# Substitutions in a minibinder against RelE

The target is the bacterial addiction module toxin RelE.

Target sequence: MYELRYSNQFKRQYKKLRCSGRKRIVNELSAVVSLLAKGAVLPDKYHNHKLTGDLKNCWECHIAPDWLLFYKIYGDIVVLELVAMGSHGNLFK

Starting binder: DNLSFSVRLLKDGRIEIRIGELRRLISKELVEAKDLEKIREVVYEAIESAAMSILIIRGDEEKAKRYFEIYKALYKEVLKEVSQ

The two are predicted to dock like this:
Amino acid sequence: MYELRYSNQFKRQYKKLRCSGRKRIVNELSAVVSLLAKGAVLPDKYHNHKLTGDLKNCWECHIAPDWLLFYKIYGDIVVLELVAMGSHGNLFK
Amino acid sequence: DNLSFSVRLLKDGRIEIRIGELRRLISKELVEAKDLEKIREVVYEAIESAAMSILIIRGDEEKAKRYFEIYKALYKEVLKEVSQ
Repeated sequence: MYELRYSNQFKRQYKKLRCSGRKRIVNELSAVVSLLAKGAVLPDKYHNHKLTGDLKNCWECHIAPDWLLFYKIYGDIVVLELVAMGSHGNLFK
Repeated sequence: DNLSFSVRLLKDGRIEIRIGELRRLISKELVEAKDLEKIREVVYEAIESAAMSILIIRGDEEKAKRYFEIYKALYKEVLKEVSQ
């Protein structure tokens, strides 16, 4: 349903994740991205929510307890951009 | 397991690229200006995105690597449409 786009930051972070050996997180990311691409509502366990303070349709979900995924929805052009992901410590440096 | 792509000029002046399930549009402005540097960036980004989607959603590393093999052929087809 959505056309997926990947920021340069997300692409770099994904490559690091794949090389990390953290297969559980890789599998959860696959599940979440697949659901987002369909426009499906994420299960409650992912704690999906829109970010406050106006980041122009920015969303955050937890693909694992300490692993965040940030994405943006451009509803007018039906695009979903995967912006960034990683642990809390790595993302808020 | 076929790597396929298509390129066509739309009636509104945009160029459509398809790579498997991925679709990208080159704007009318870029086409009319013949901004080859920016057009090349769109083509490469399309390849990267198709490969990324295959990796993330299907986990198919071998197929994702093969998408980079079509880059020159895809870009050549895009240039044909720009010059028409």

However plausible they seem, all structures and outcomes here are computed predictions, not measurements.

## 1. L3I

Binder L3 lies in a loop and has no lasting contact with the target. Does it matter if it becomes isoleucine?

Prediction: The variant scores about level with the starting design, which remains the current lead. I3 also makes no steady contact. A backbone hydrogen bond from binder I57 to target S30 disappears at no evident cost.

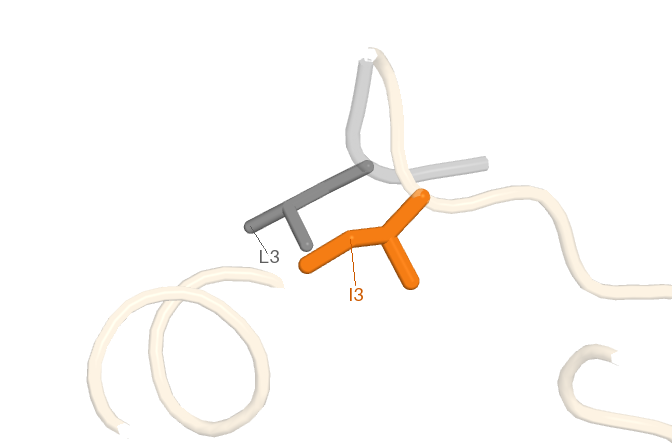
L3I, with the old side chain gray and the new one orange; target residues, blue in other close-ups, are too distant to appear. Here and below, any dashes link polar atoms that lie close in one sampled model; the text follows the consensus of the predictions, so the two can differ.

## 2. E45H

Binder E45, on helix 2, only grazes target K11. What happens with histidine there?

Prediction: The substitution is harmful in the model, and the binder cannot be placed reliably. Glutamate may offer a useful attraction to the lysine even without close contact.

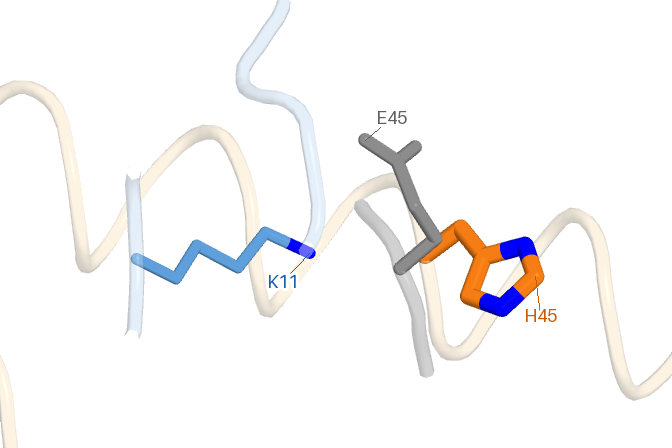
E45H beside target K11.

## 3. S49N

Binder S49, on helix 2, rests against target Y6. How does the larger asparagine compare?

Prediction: The modelled interface improves, and S49N enters the current lead. N49 still meets target Y6, while binder R24 gains packing against target E3. The longer polar side chain may fill the space beside the tyrosine better.

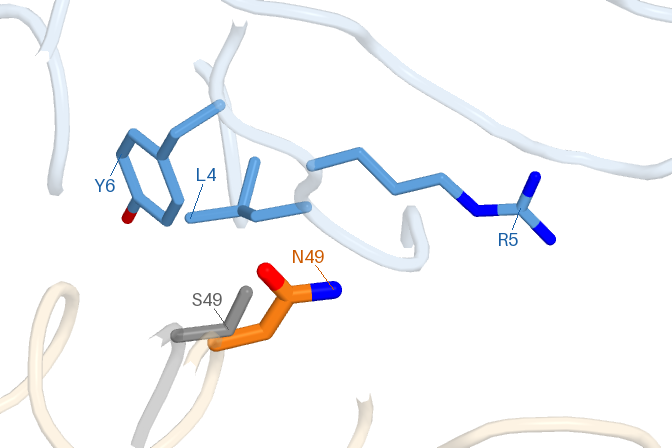
S49N with target L4, R5 and Y6.

## 4. R24W, N49D, L55I

Binder R24, on strand 3, forms a salt bridge with target E3, close to the like charge of target R5. On helix 2, N49 touches target Y6, and L55 lies against target Y14 and R18. What follows when they become tryptophan, aspartate and isoleucine?

Prediction: This variant scores below the current lead, with no dependable pose. Removing a positive charge and adding a negative one could disfavor the approach to target E3, but no substitution is isolated.

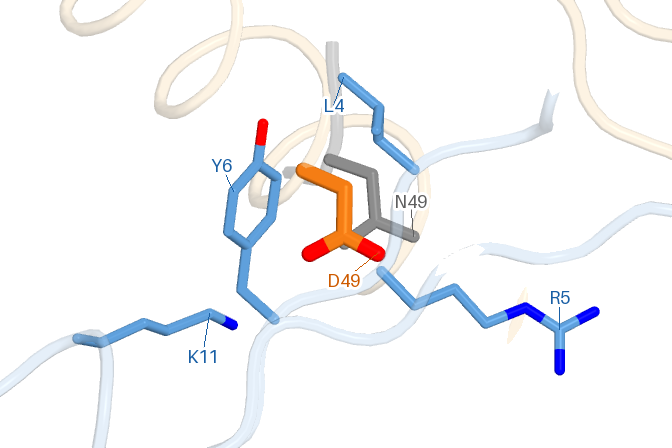
N49D with target L4, R5, Y6 and K11.

## 5. I56T

Binder I56, on helix 2, sits among target Y6, F10, Y14 and V33 and makes a backbone hydrogen bond to target S30. Can threonine, branched in the same way, stand in?

Prediction: The modelled interface deteriorates sharply, leaving the binder's placement uncertain. This largely aromatic pocket probably needs nonpolar bulk, whereas threonine is smaller and brings a hydroxyl that is costly to bury.

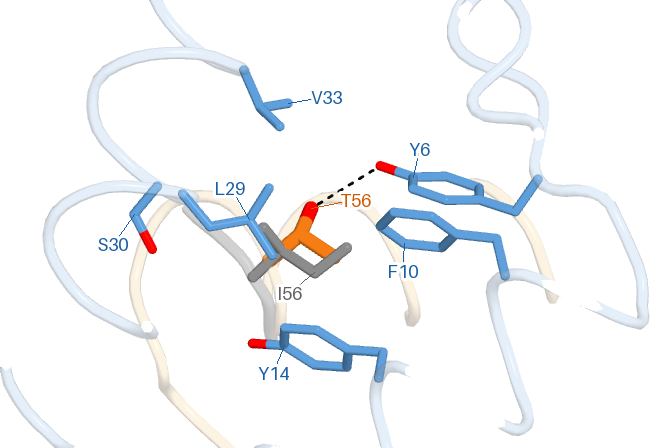
I56T among target Y6, F10, Y14 and V33.

## 6. R23H, R24W, S53M

On binder strand 3, R23 brushes target E3 and R24 pairs with its charge. On helix 2, S53 hydrogen-bonds to target Y6. How do histidine, tryptophan and methionine fare in their places?

Prediction: Together they score far below the current lead, and no reliable complex emerges. Tryptophan cannot keep the salt bridge, and methionine lacks serine's hydroxyl, so either loss could contribute.

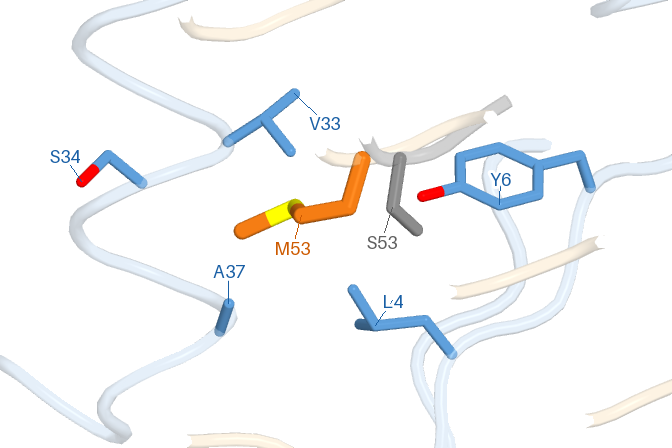
S53M near target L4, Y6, V33 and S34.

## 7. R24Q, S83A

Binder R24 holds its salt bridge to target E3, while S83, on helix 3, has no steady partner on the target. What do glutamine and alanine change?

Prediction: The pair is predicted to be harmful. Q24 only skims target R5, and the salt bridge is gone. That loss is the likelier cause in this setting, since A83 stays out of contact.

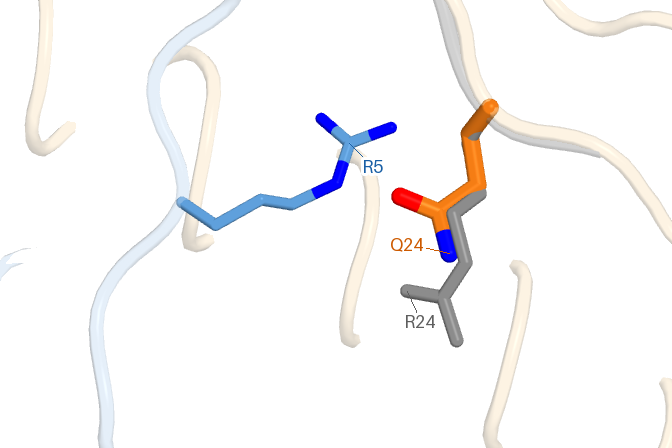
R24Q near target R5, with the old binder laid onto the new pose.

## 8. R24Y, I56M, I57T

Binder R24 pairs with target E3, and I56 fills the aromatic pocket. Its helix 2 neighbor I57 leans on target V33 and S34. Where do tyrosine, methionine and threonine take the design?

Prediction: It falls far below the current lead, without a trustworthy pose. A charge pair and both isoleucines change at once, so methionine cannot be judged separately.

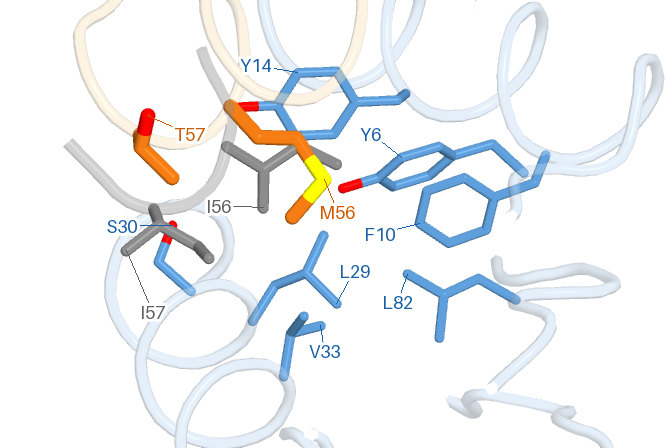
I56M and I57T with target Y6, F10, Y14, S30 and V33.

## 9. M52Y, I56T

Binder M52, on helix 2, nestles against target Y6, K11 and Y14, adjoining the pocket of binder I56. What if tyrosine at 52 accompanies threonine at 56?

Prediction: The combination is predicted to be very harmful, and the pose is unresolved. I56T already does comparable damage alone, so we learn only that tyrosine does not rescue it.

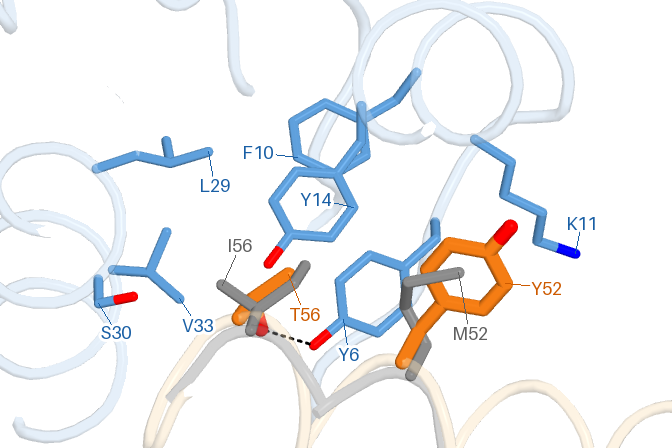
M52Y and I56T with target Y6, F10, K11 and Y14.

## 10. R24Q, R40K, N49S

Binder R24 contacts target E3, N49 contacts target Y6, and R40, on helix 2, has no regular contact. What comes of glutamine at 24, lysine at 40 and a return to serine at 49?

Prediction: The modelled interface deteriorates greatly, with no convincing placement. Undoing S49N plausibly compounds the loss of the salt bridge, though R40K may also play a part.

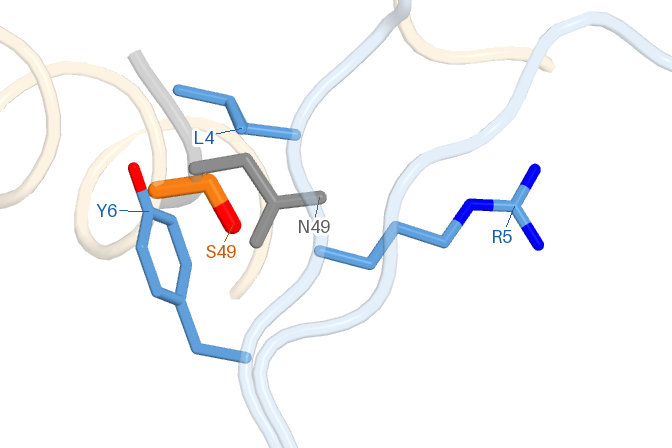
N49S with target L4, R5 and Y6.

## 11. L22F, R24Q, L25S

Along binder strand 3, L22 has no steady contact, R24 bridges to target E3, and L25 just reaches that glutamate. How does the strand behave with phenylalanine, glutamine and serine?

Prediction: The variant scores far above the current lead and replaces it, carrying all three substitutions forward. F22 packs against target M1, and Q24 lightly touches target E3 and L4. S25 hydrogen-bonds to target E3 and R5, with a backbone bond to E3 as well. Binder R14 and R23 gain salt bridges to target D76, and R23 settles against target E3.

This polar network probably outweighs the lost R24 bridge, although no single substitution can take the credit.

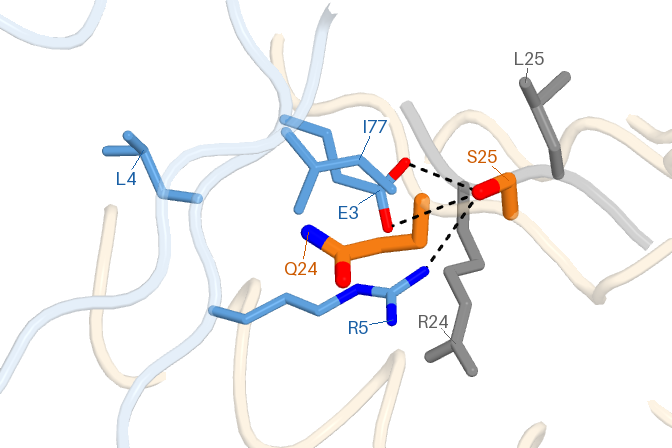
R24Q and L25S with target E3, L4, R5 and I77.

## 12. M52S

Binder M52 now touches target Y6, F10, K11 and Y14. What is the effect of serine here?

Prediction: The modelled interface deteriorates severely. S52 reaches only target Y6, and binder N49 loses both its packing and its hydrogen bond to that residue's backbone. Methionine's long, flexible side chain seems to fill a space that serine cannot.

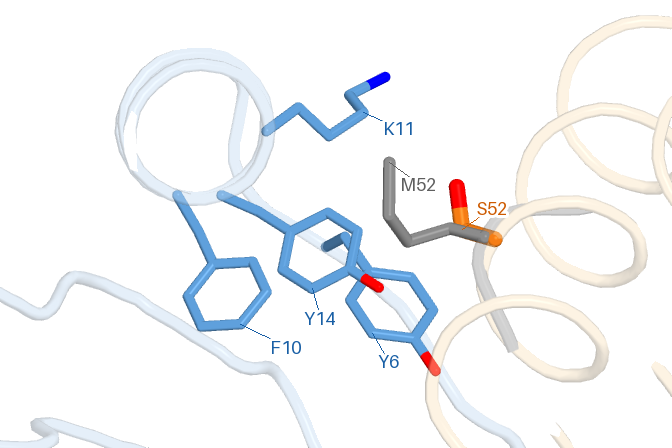
M52S among target Y6, F10, K11 and Y14.

## 13. M52W, I57V

Binder M52 occupies that same patch, and I57 lies against target V33 and S34. Suppose the first grows to tryptophan and the second shrinks to valine: what then?

Prediction: The result ranks below the current lead. V57 keeps its partners, while W52 gains target K15 but loses F10. Binder E48 loses its salt bridge to target K11, and N49 parts from target Y6. The rigid ring may displace its neighbors, though valine's share is unknown.

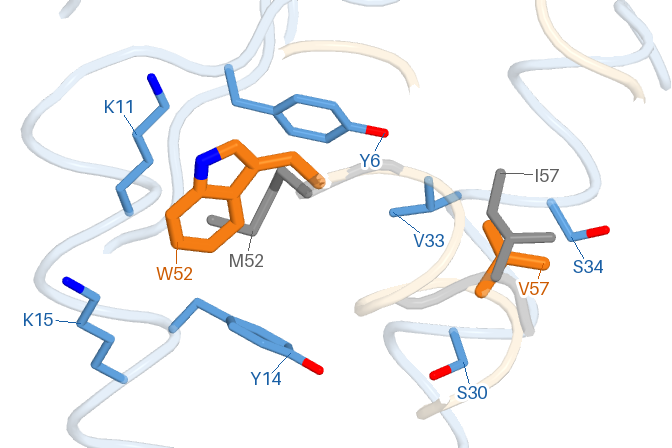
M52W and I57V with target Y6, K11, Y14, K15, V33 and S34.

## 14. S25Y

Binder S25 hydrogen-bonds to target E3 and R5. Does tyrosine, which also carries a hydroxyl, do the same job?

Prediction: The substitution is very harmful in the model. Y25 hardly meets target E3, and binder R14 and R23 lose their bridges to target D76. A small polar residue probably lets the strands approach closely enough for the wider network to form.

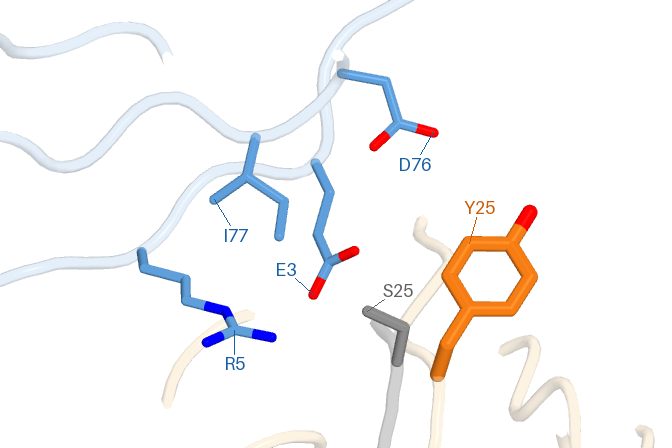
S25Y with target E3, R5, D76 and I77.

## 15. Q24K, S25L, N49S

Binder Q24 grazes target E3 and L4, S25 bonds to target E3 and R5, and N49 bonds to the backbone of target Y6. How do lysine, leucine and serine compare?

Prediction: They score below the current lead. K24 forms a salt bridge with target E3, though near the positive R5. L25 and S49 make only glancing contacts, and binder R14 loses target D76. The new charge pair apparently cannot repay the missing hydrogen bonds.

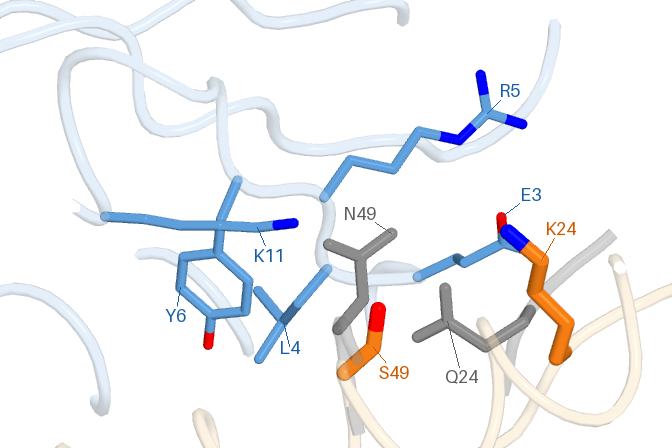
Q24K and N49S with target E3, L4, R5 and Y6.

## 16. S53D

Binder S53 sits against target Y6 and hydrogen-bonds to it. What does aspartate do there?

Prediction: The modelled interface deteriorates markedly, even though D53 keeps both interactions. The binder's salt bridges to target D76 vanish, and M52 loses target F10. A partly buried charge may be costly enough to shift the whole binder.

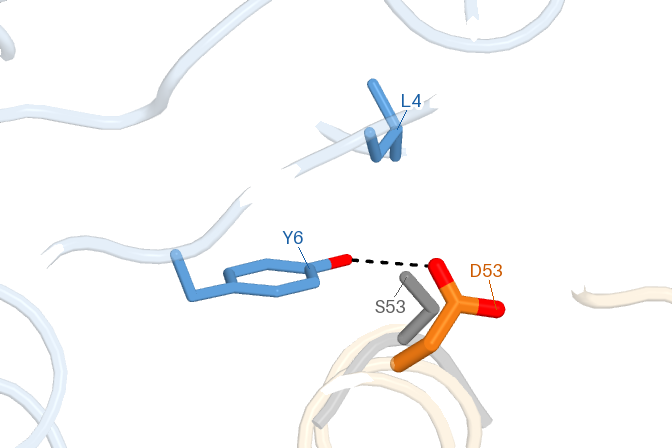
S53D beside target L4 and Y6.

## 17. V42A, E62K

Neither binder V42, on helix 2, nor E62, on helix 3, touches the target consistently. Do alanine and lysine make a difference?

Prediction: The pair is predicted to be helpful, and both join the current lead. Neither new residue makes steady contact. Binder S25 gains a backbone hydrogen bond to target R5, while R23 loses packing against target E3. The contacts do not explain how these substitutions help.

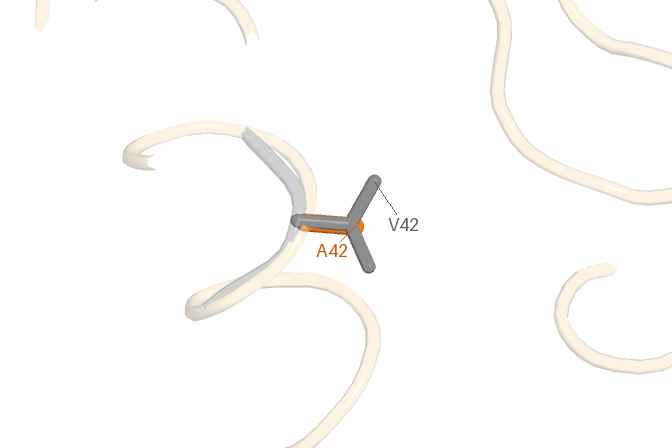
V42A, with no target residue near enough to draw.

## 18. R14Y, N49L, I57H

Binder R14, on strand 2, pairs with target D76. N49 touches target R5 and bonds to the Y6 backbone, and I57 rests on target V33 and S34. What do tyrosine, leucine and histidine bring?

Prediction: The variant lands far below the current lead, with no credible pose. Losing a salt bridge, a hydrogen bond and aliphatic packing could each contribute.

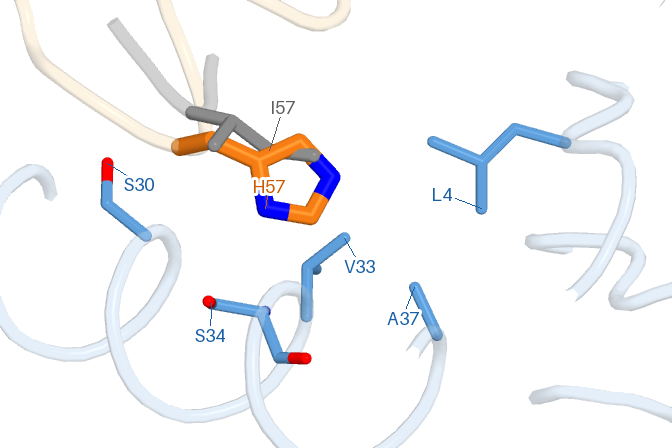
I57H near target S30, V33, S34 and A37.

## What RelE wants from a binder

The best design is variant 17, which carries L22F, R24Q, L25S, V42A, S49N and E62K. It scores far above the start, and its interface is predicted with confidence.

Final binder: DNLSFSVRLLKDGRIEIRIGEFRQSISKELVEAKDLEKIREAVYEAIENAAMSILIIRGDEKKAKRYFEIYKALYKEVLKEVSQ

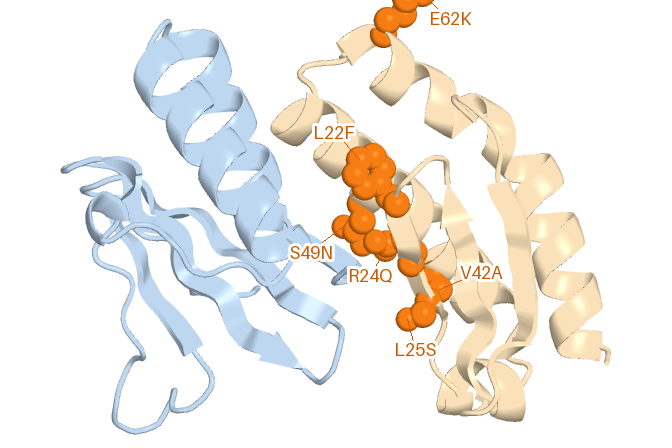
The final complex, with the target pale blue, the binder pale orange and side chains that differ from the start as orange spheres.

On binder helix 2, the predictions favor nonpolar bulk from M52 and I56 against target Y6, F10 and Y14, flanked by L55 and I57. Neutral hydrogen-bonding residues, N49 and S53, suit the space around target Y6.

On binder strand 3, they favor a small polar S25 against target E3 and R5, accompanied by F22 and Q24. Complementary charges complete the interface: binder R14 and R23 face target D76, R23 also pairs with target E3, E48 meets target K11, and E61 meets target R18.

The predictions argue against small polar residues at binder positions 52 and 56, aspartate at 53, a bulky residue at 25 and histidine at 45. Aromatic rings at 52 also fare poorly, but appear only alongside other substitutions. Giving up the R24 salt bridge looks favorable only when the neighboring strand contacts take its place.